Nanobody design against a 2Fe-2S ferredoxin-type domain

The target is a 2Fe-2S ferredoxin-type domain-containing protein, possibly represented here by a single domain. The site spans loop residues G41 to S45 and G68 to E73, helical residues L65 to A67, and strand residues R47, F48, E49, Y75, L77 and R92.

Target sequence: MAKLARVDENGKIEETVEASLDEELVDQGEKLGVAFGCIDGRCGSCRFEVVEGMENLTALTKNELDAGMTKDEPYRLLCQCKIKKEGLIKIRV

Starting nanobody: QVQLVESGGGLVQAGGSLRLSCTASGRTSSIKAMAWFRQAPGKERDRVSAIELSSGSTWYHDSVKGRFTISRDNAKNTVYLQMNSLKPEDTAVYYCAAAEFIRPGFPPIYNYWGQGTQVTVSS

In silico complex, binder last:
């Protein structure tokens, strides 16, 4: 089972939700405190930091690249992500 | 609408310096941050440096720290990238980008992009 966990500034897990592979993560993100306000990543409301488990997420989308996301930085737009691999992903919101 | 225009690119020898400029026009009061990105042939685009226009707070990619300096002139709606001690690996198209929204602890979402200016550093 895939899982998303929000962590605090020290890396301690605050809340965990279960997720399915290859499905949109809107509901899971909202449970962890991620806001969704835009259609194409332009507003940045769903932006989050990947603390652990970036390899379990799908690759950066064109929308993410056009918003200034880069491979070398741990930031993603949750509205653009899906999980492709089982395991725990730790995020900061 | 906001338009961004870069200038100052060119050919320079390794160890040399260049100063890039990016001037914003249009609804510039909505811009809260500006940044320089670069993309070398066959590589992904990277964020090089950024500045929050109100606070003057700056960010630098580790590969350019100590060599590049971002600065602003808010009266001219212009940001600069002073690039010193240039290396051949700094060769890339440099893009100016601007963001209308900032969120503490996260890099901005960049809504506007310039056309890019070529920087070539020969050995």
């Amino acid at each position: 089972m895939a899982k998303l966990a929000r962590v605090d500034e020290n890396g301690k897990i605050e809340e965990t939700v279960e997720a399915s592979l290859d499905e949109e993560l809107v509901d899971q993100g909202e449970k962890l405190g991620v806001a969704f306000g835009c259609i194409d990543g332009r507003c940045g409301s769903c932006r989050f930091e990947v603390v652990e488990g970036m390899e379990n997420l799908t690759a950066l989308t064109k929308n993410e690249l056009d918003a200034g996301m880069t491979k070398d930085e741990p930031y993603r737009l949750l509205c653009q992500c899906k999980i492709k691999k089982e395991g725990l992903i730790k995020i900061r919101v | 609408q906001v338009q961004l225009v870069e200038s100052g690119g060119g050919l320079v020898q390794a160890g040399g310096s260049l100063r890039l400029s990016c001037t914003a026009s249009g609804r510039t009061s909505s811009i809260k941050a500006m940044a320089w990105f670069r993309q070398a042939p066959g590589k992904e685009r990277d964020r090089v440096s950024a500045i929050e226009l109100s606070s003057g707070s700056t960010w630098y990619h580790d590969s350019v720290k100590g060599r590049f300096t971002i600065s602003r002139d808010n009266a001219k709606n212009t940001v600069y990238l002073q690039m010193n001690s240039l290396k051949p690996e700094d060769t890339a198209v440099y893009y100016c980008a601007a963001a209308e929204f900032i969120r503490p602890g996260f890099p901005p979402i960049y809504n506007y992009w310039g056309q890019g200016t070529q920087v070539t550093v020969s050995s």

The nanobody meets this site with CDR3 and part of its framework. Numbering is sequential along each chain, with no antibody scheme applied. All structures and binding effects here are computed and would need confirming by experiment. Every replacement is in the binder, and each variant is built from, and compared with, the current lead, initially the starting nanobody.

1. Q: What does Y110I in CDR3 do? A: It gives a better predicted binder and becomes the current lead. Isoleucine keeps tyrosine's backbone hydrogen bond with target A67 and adds packing on target A67 and G68, where a smaller side chain may fit more easily. The binder's own R47 gains a hydrogen bond to the target G68 backbone, although binder W59 leaves target E73.

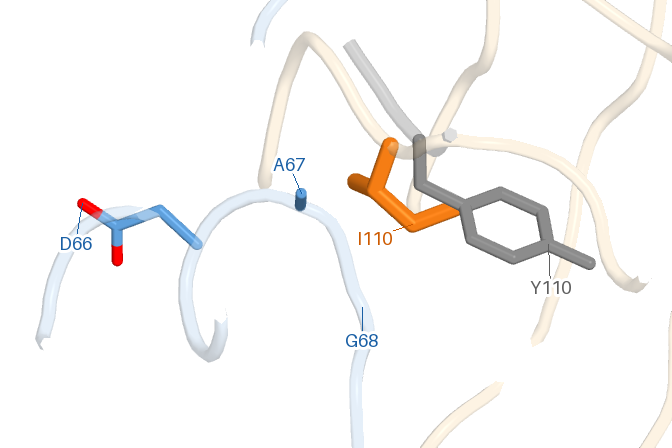
Y110I beside target D66, A67 and G68, with the old side chain gray, the new one orange and target residues blue. Each close-up shows one of several predicted models, with close polar atoms joined by dashes; the text counts only contacts that most of the models share.

2. Q: How does P107N in CDR3 fare? A: This variant is a poorer predicted binder. Asparagine, like proline, hydrogen-bonds to target R47 and rests on target Y75, but binder F106 loses its packing on target R47 and F48. Proline's rigidity may help position that neighbor.

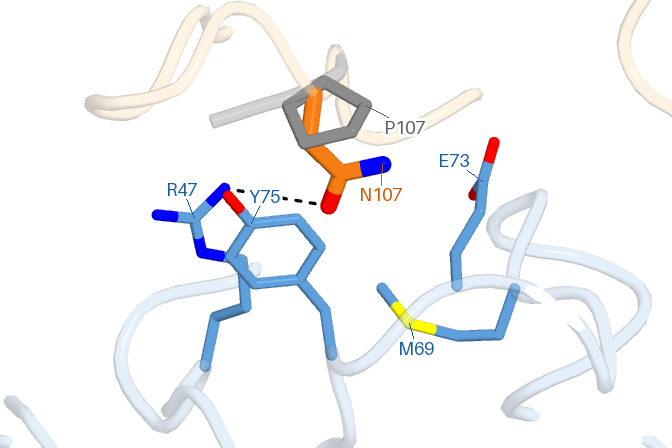
P107N with target R47, M69, E73 and Y75.

3. Q: What about G105A with P107G, both in CDR3? A: The result is a far poorer predicted binder. Originally, G105 grazes target Y75, while P107 lies against it and bonds to target R47. The variant has no reliable modelled placement, so new contacts cannot be read. Moving the flexible glycine and removing proline may disturb the loop's shape.

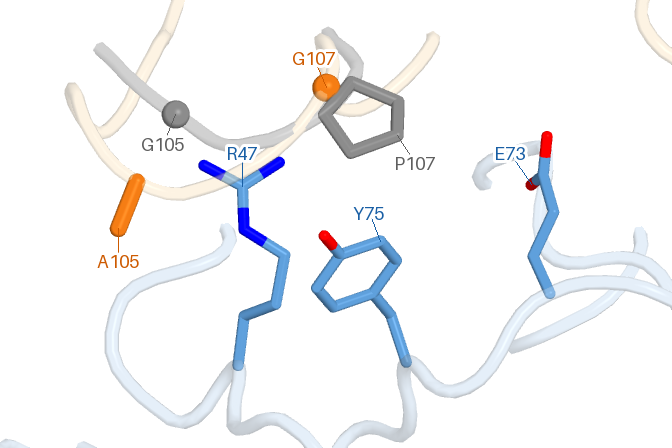
G105A and P107G near target R47, E73 and Y75.

4. Q: What follows from I110S? A: It is a comparable predicted binder, and isoleucine stays. Serine retains the backbone bond and packing with target A67 but loses target G68. That contact seems dispensable, so the earlier gain may owe more to removing tyrosine's bulk.

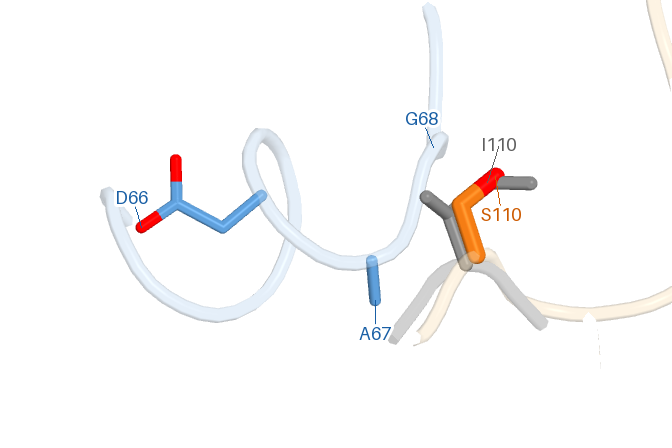
I110S beside target D66, A67 and G68.

5. Q: How do I102Y and R103Y in CDR3 perform together? A: They make a far better predicted binder, and both enter the current lead. Binder R103 bonded to the backbone of target R47 but put positive charge near positive charge. Y103 instead packs on target G44 and R47 and hydrogen-bonds to the target C43 backbone. Position 102 goes from brushing target R47 to no lasting contact. Relief of repulsion is a plausible explanation, though neither replacement is tested alone.

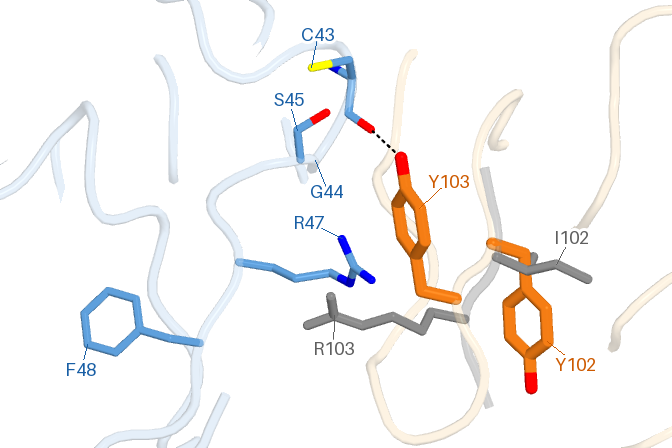
I102Y and R103Y with target C43, G44, S45, R47 and F48.

6. Q: What happens with Y103E and N111E in CDR3? A: A poorer predicted binder results. E103 forms a salt bridge with target R47 but gives up tyrosine's packing and backbone bond. E111 loses asparagine's hydrogen bond to the target R42 backbone, and binder F101 leaves target R42 and C43. Charge pairing apparently cannot offset these losses.

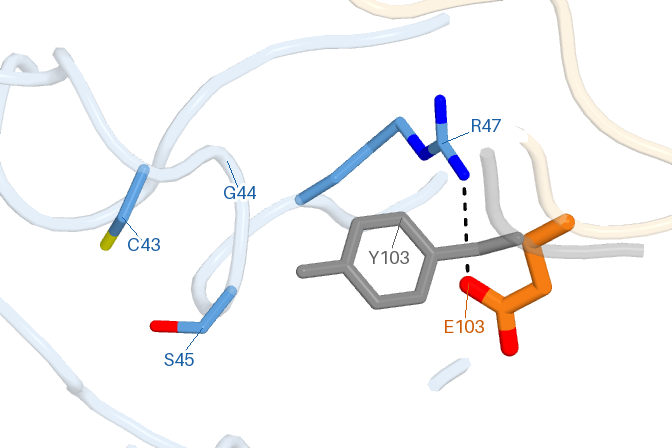
Y103E near target C43, G44, S45 and R47.

7. Q: What is the effect of F106V in CDR3? A: Valine makes a poorer predicted binder. It keeps phenylalanine's contacts with target R47 and Y75 but misses target F48. Binder F101 also loses its packing, and binder Y103 its bond to target C43, suggesting that the large ring helps seat the whole loop.

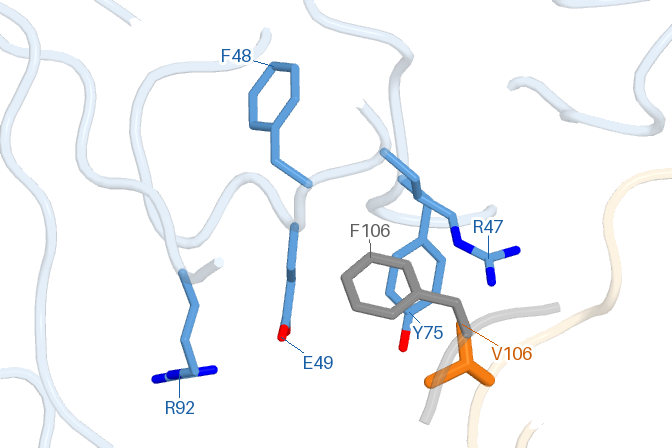
F106V with target R47, F48, E49, Y75 and R92.

8. Q: How does Y103R with F106I compare? A: The pair yields a poorer predicted binder. Arginine holds none of tyrosine's contacts, perhaps because target R47 repels it. Isoleucine, like valine, reaches target R47 and Y75 but not F48. Either replacement could contribute.

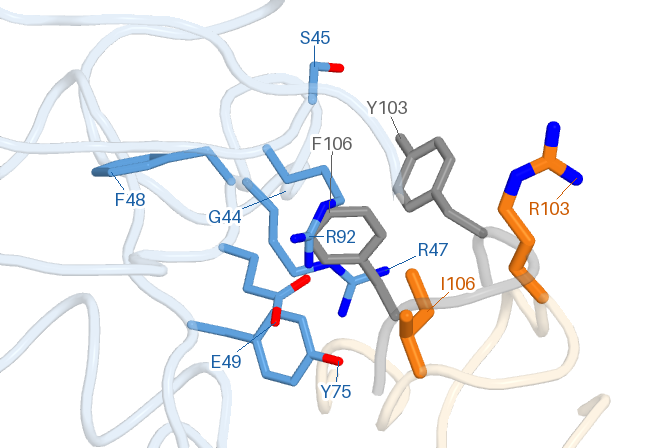
Y103R and F106I with target G44, S45, R47, F48, E49, Y75 and R92.

9. Q: What comes of S55G in CDR2 with F101Y in CDR3? A: This is a similar predicted binder, and neither replacement is kept. Position 55 makes no sustained target contact before or after. Y101 lies on target R42 and C43 as phenylalanine does, consistent with their shared ring doing the packing.

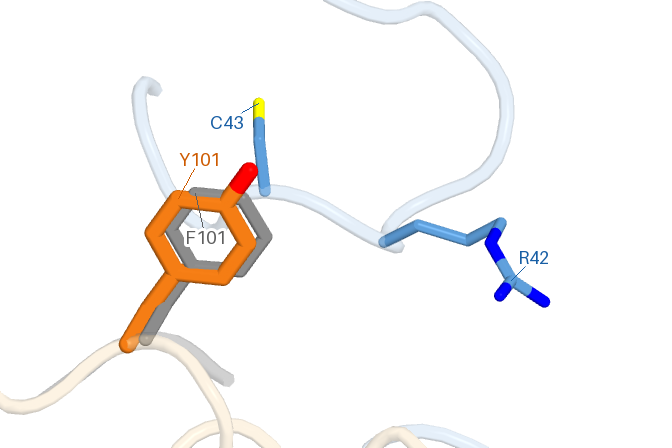
F101Y beside target R42 and C43.

10. Q: And F101Y with F106I? A: The combination is a poorer predicted binder. I106 again misses target F48, Y101 comes away from target R42 and C43, and binder Y103 loses its contacts too. Since the preceding variant tolerates Y101, F106I is the likelier cause.

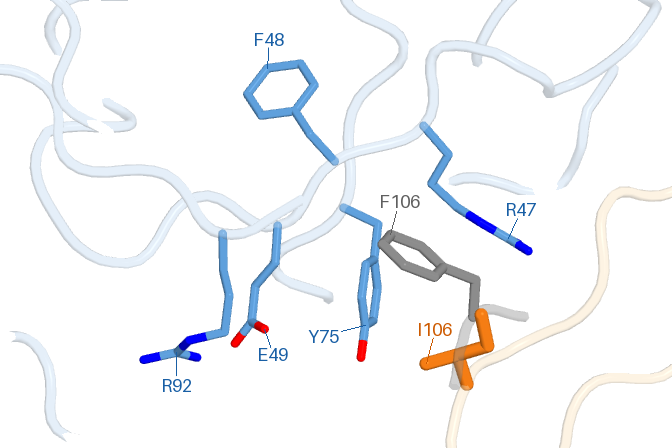
F106I with target R47, F48, E49, Y75 and R92.

11. Q: Where do Y103P and I109F in CDR3 leave the design? A: They give a roughly equal predicted binder, and the current lead stands. Proline keeps only tyrosine's packing on target R47. At 109, isoleucine touches just target G44, whereas phenylalanine also reaches target R47, M69 and L77. This wider, largely nonpolar contact may compensate for the losses at 103.

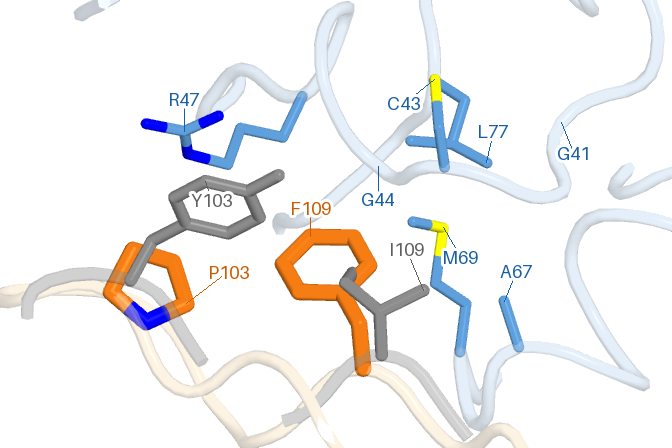
Y103P and I109F with target G41, C43, G44, R47, A67, M69 and L77.

12. Q: What if Y103E accompanies I109N? A: The variant is a much poorer predicted binder. E103 again trades tyrosine's contacts for a salt bridge with target R47. N109 stays on target G44 and adds hydrogen bonds to the target G41 and R42 backbone, while binder F101 loses target R42. The new polar contacts may not repay the cost of shedding water.

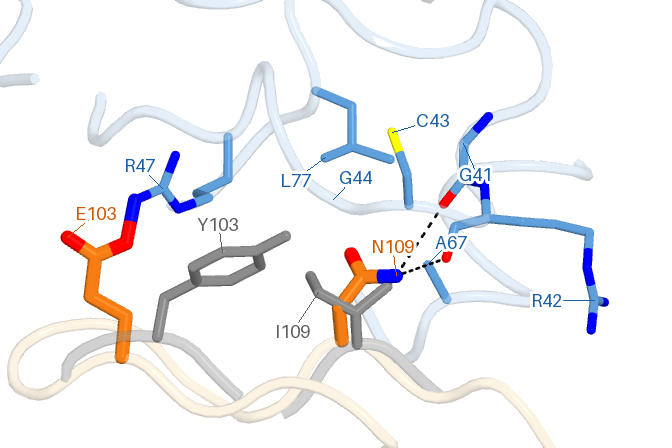
Y103E and I109N with target G41, R42, C43, G44, R47, A67 and L77.

13. Q: What does F101Y do alone? A: It is an essentially equivalent predicted binder, and phenylalanine remains. Both rings pack on target R42 and C43, and the hydroxyl adds no evident interaction. This supports attributing the loss in variant 10 to F106I.

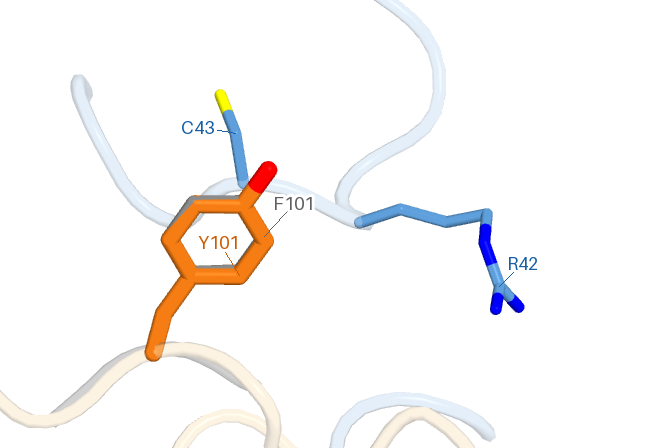
F101Y against target R42 and C43.

14. Q: How do G105I and F106P work out? A: Together they produce a far poorer predicted binder. I105 loses glycine's light touch on target Y75. P106 retains target R47 and Y75 but not F48, and binder F101 leaves target R42 and C43. Both replacements restrict the backbone, which may distort the loop.

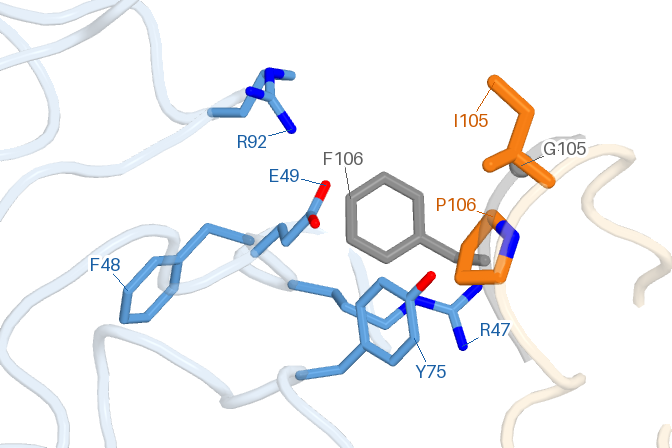
G105I and F106P near target R47, F48, E49, Y75 and R92.

15. Q: What about F101W with Y103V? A: This pairing is a poorer predicted binder. W101 only skims target C43, and V103 only skims target R47, where the previous rings packed firmly. Tryptophan may be too bulky or valine too short; their effects cannot be separated.

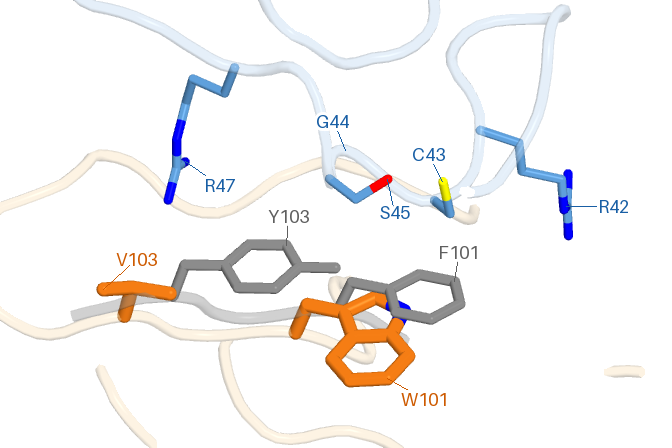
F101W and Y103V with target R42, C43, G44, S45 and R47.

16. Q: What results from Y103Q with I110H? A: The outcome is a far poorer predicted binder. The replaced residues engage separate patches: Y103 at target C43, G44 and R47, and I110 at target A67 and G68. No dependable bound arrangement emerges for the variant, so contacts cannot explain the drop.

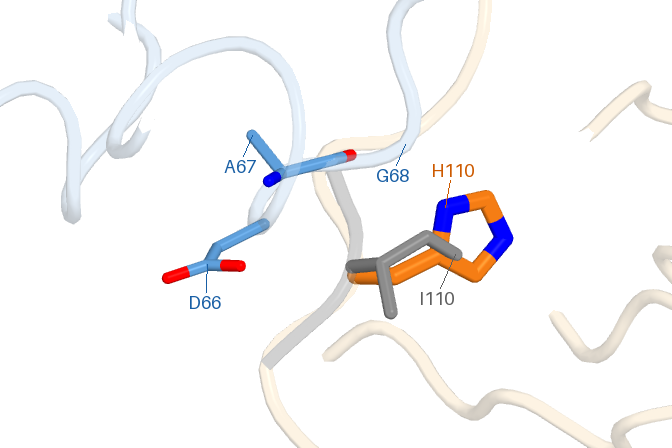
I110H beside target D66, A67 and G68.

17. Q: How does Y103N fare by itself? A: Asparagine gives a poorer predicted binder. It scarcely meets target R47 and loses tyrosine's contacts with target C43 and G44. Binder F101 also loses target R42, and binder F106 loses target F48. This single replacement suggests that Y103 supports its neighbors as well as making its own contacts.

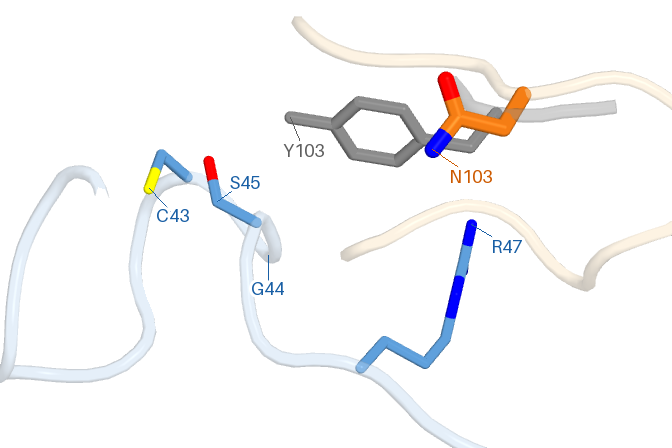
Y103N with target C43, G44, S45 and R47.

The best design overall is variant 5, carrying I102Y, R103Y and Y110I. It is a far better predicted binder than the starting nanobody, with moderate confidence in its modelled interface.

Final sequence: QVQLVESGGGLVQAGGSLRLSCTASGRTSSIKAMAWFRQAPGKERDRVSAIELSSGSTWYHDSVKGRFTISRDNAKNTVYLQMNSLKPEDTAVYYCAAAEFYYPGFPPIINYWGQGTQVTVSS

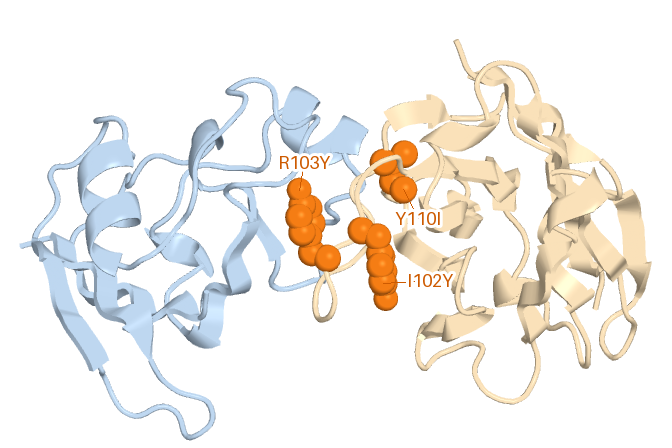
The whole final complex, with the target pale blue, the binder pale orange and side chains that differ from the start as orange spheres.

The predictions favor a CDR3 that packs around target R47. In the binder, that means phenylalanine or tyrosine at 101 against target R42 and C43, tyrosine at 103 against target G44 and R47, and phenylalanine at 106 reaching target F48. Proline at 103 holds level only in a variant that also has F109. G105 and P107 seem worth keeping for loop shape. Position 109 appears to suit a hydrophobic side chain, while 110 accepts isoleucine or serine, its backbone bonding to target A67.

Supporting contacts include binder N111 and W113 with the backbones of target R42 and D66, respectively, and salt bridges from binder E44 and R47 to target K71 and E73. The predictions argue against charged or small polar residues at 103, smaller side chains at 106, and trading packing for salt bridges or extra hydrogen bonds.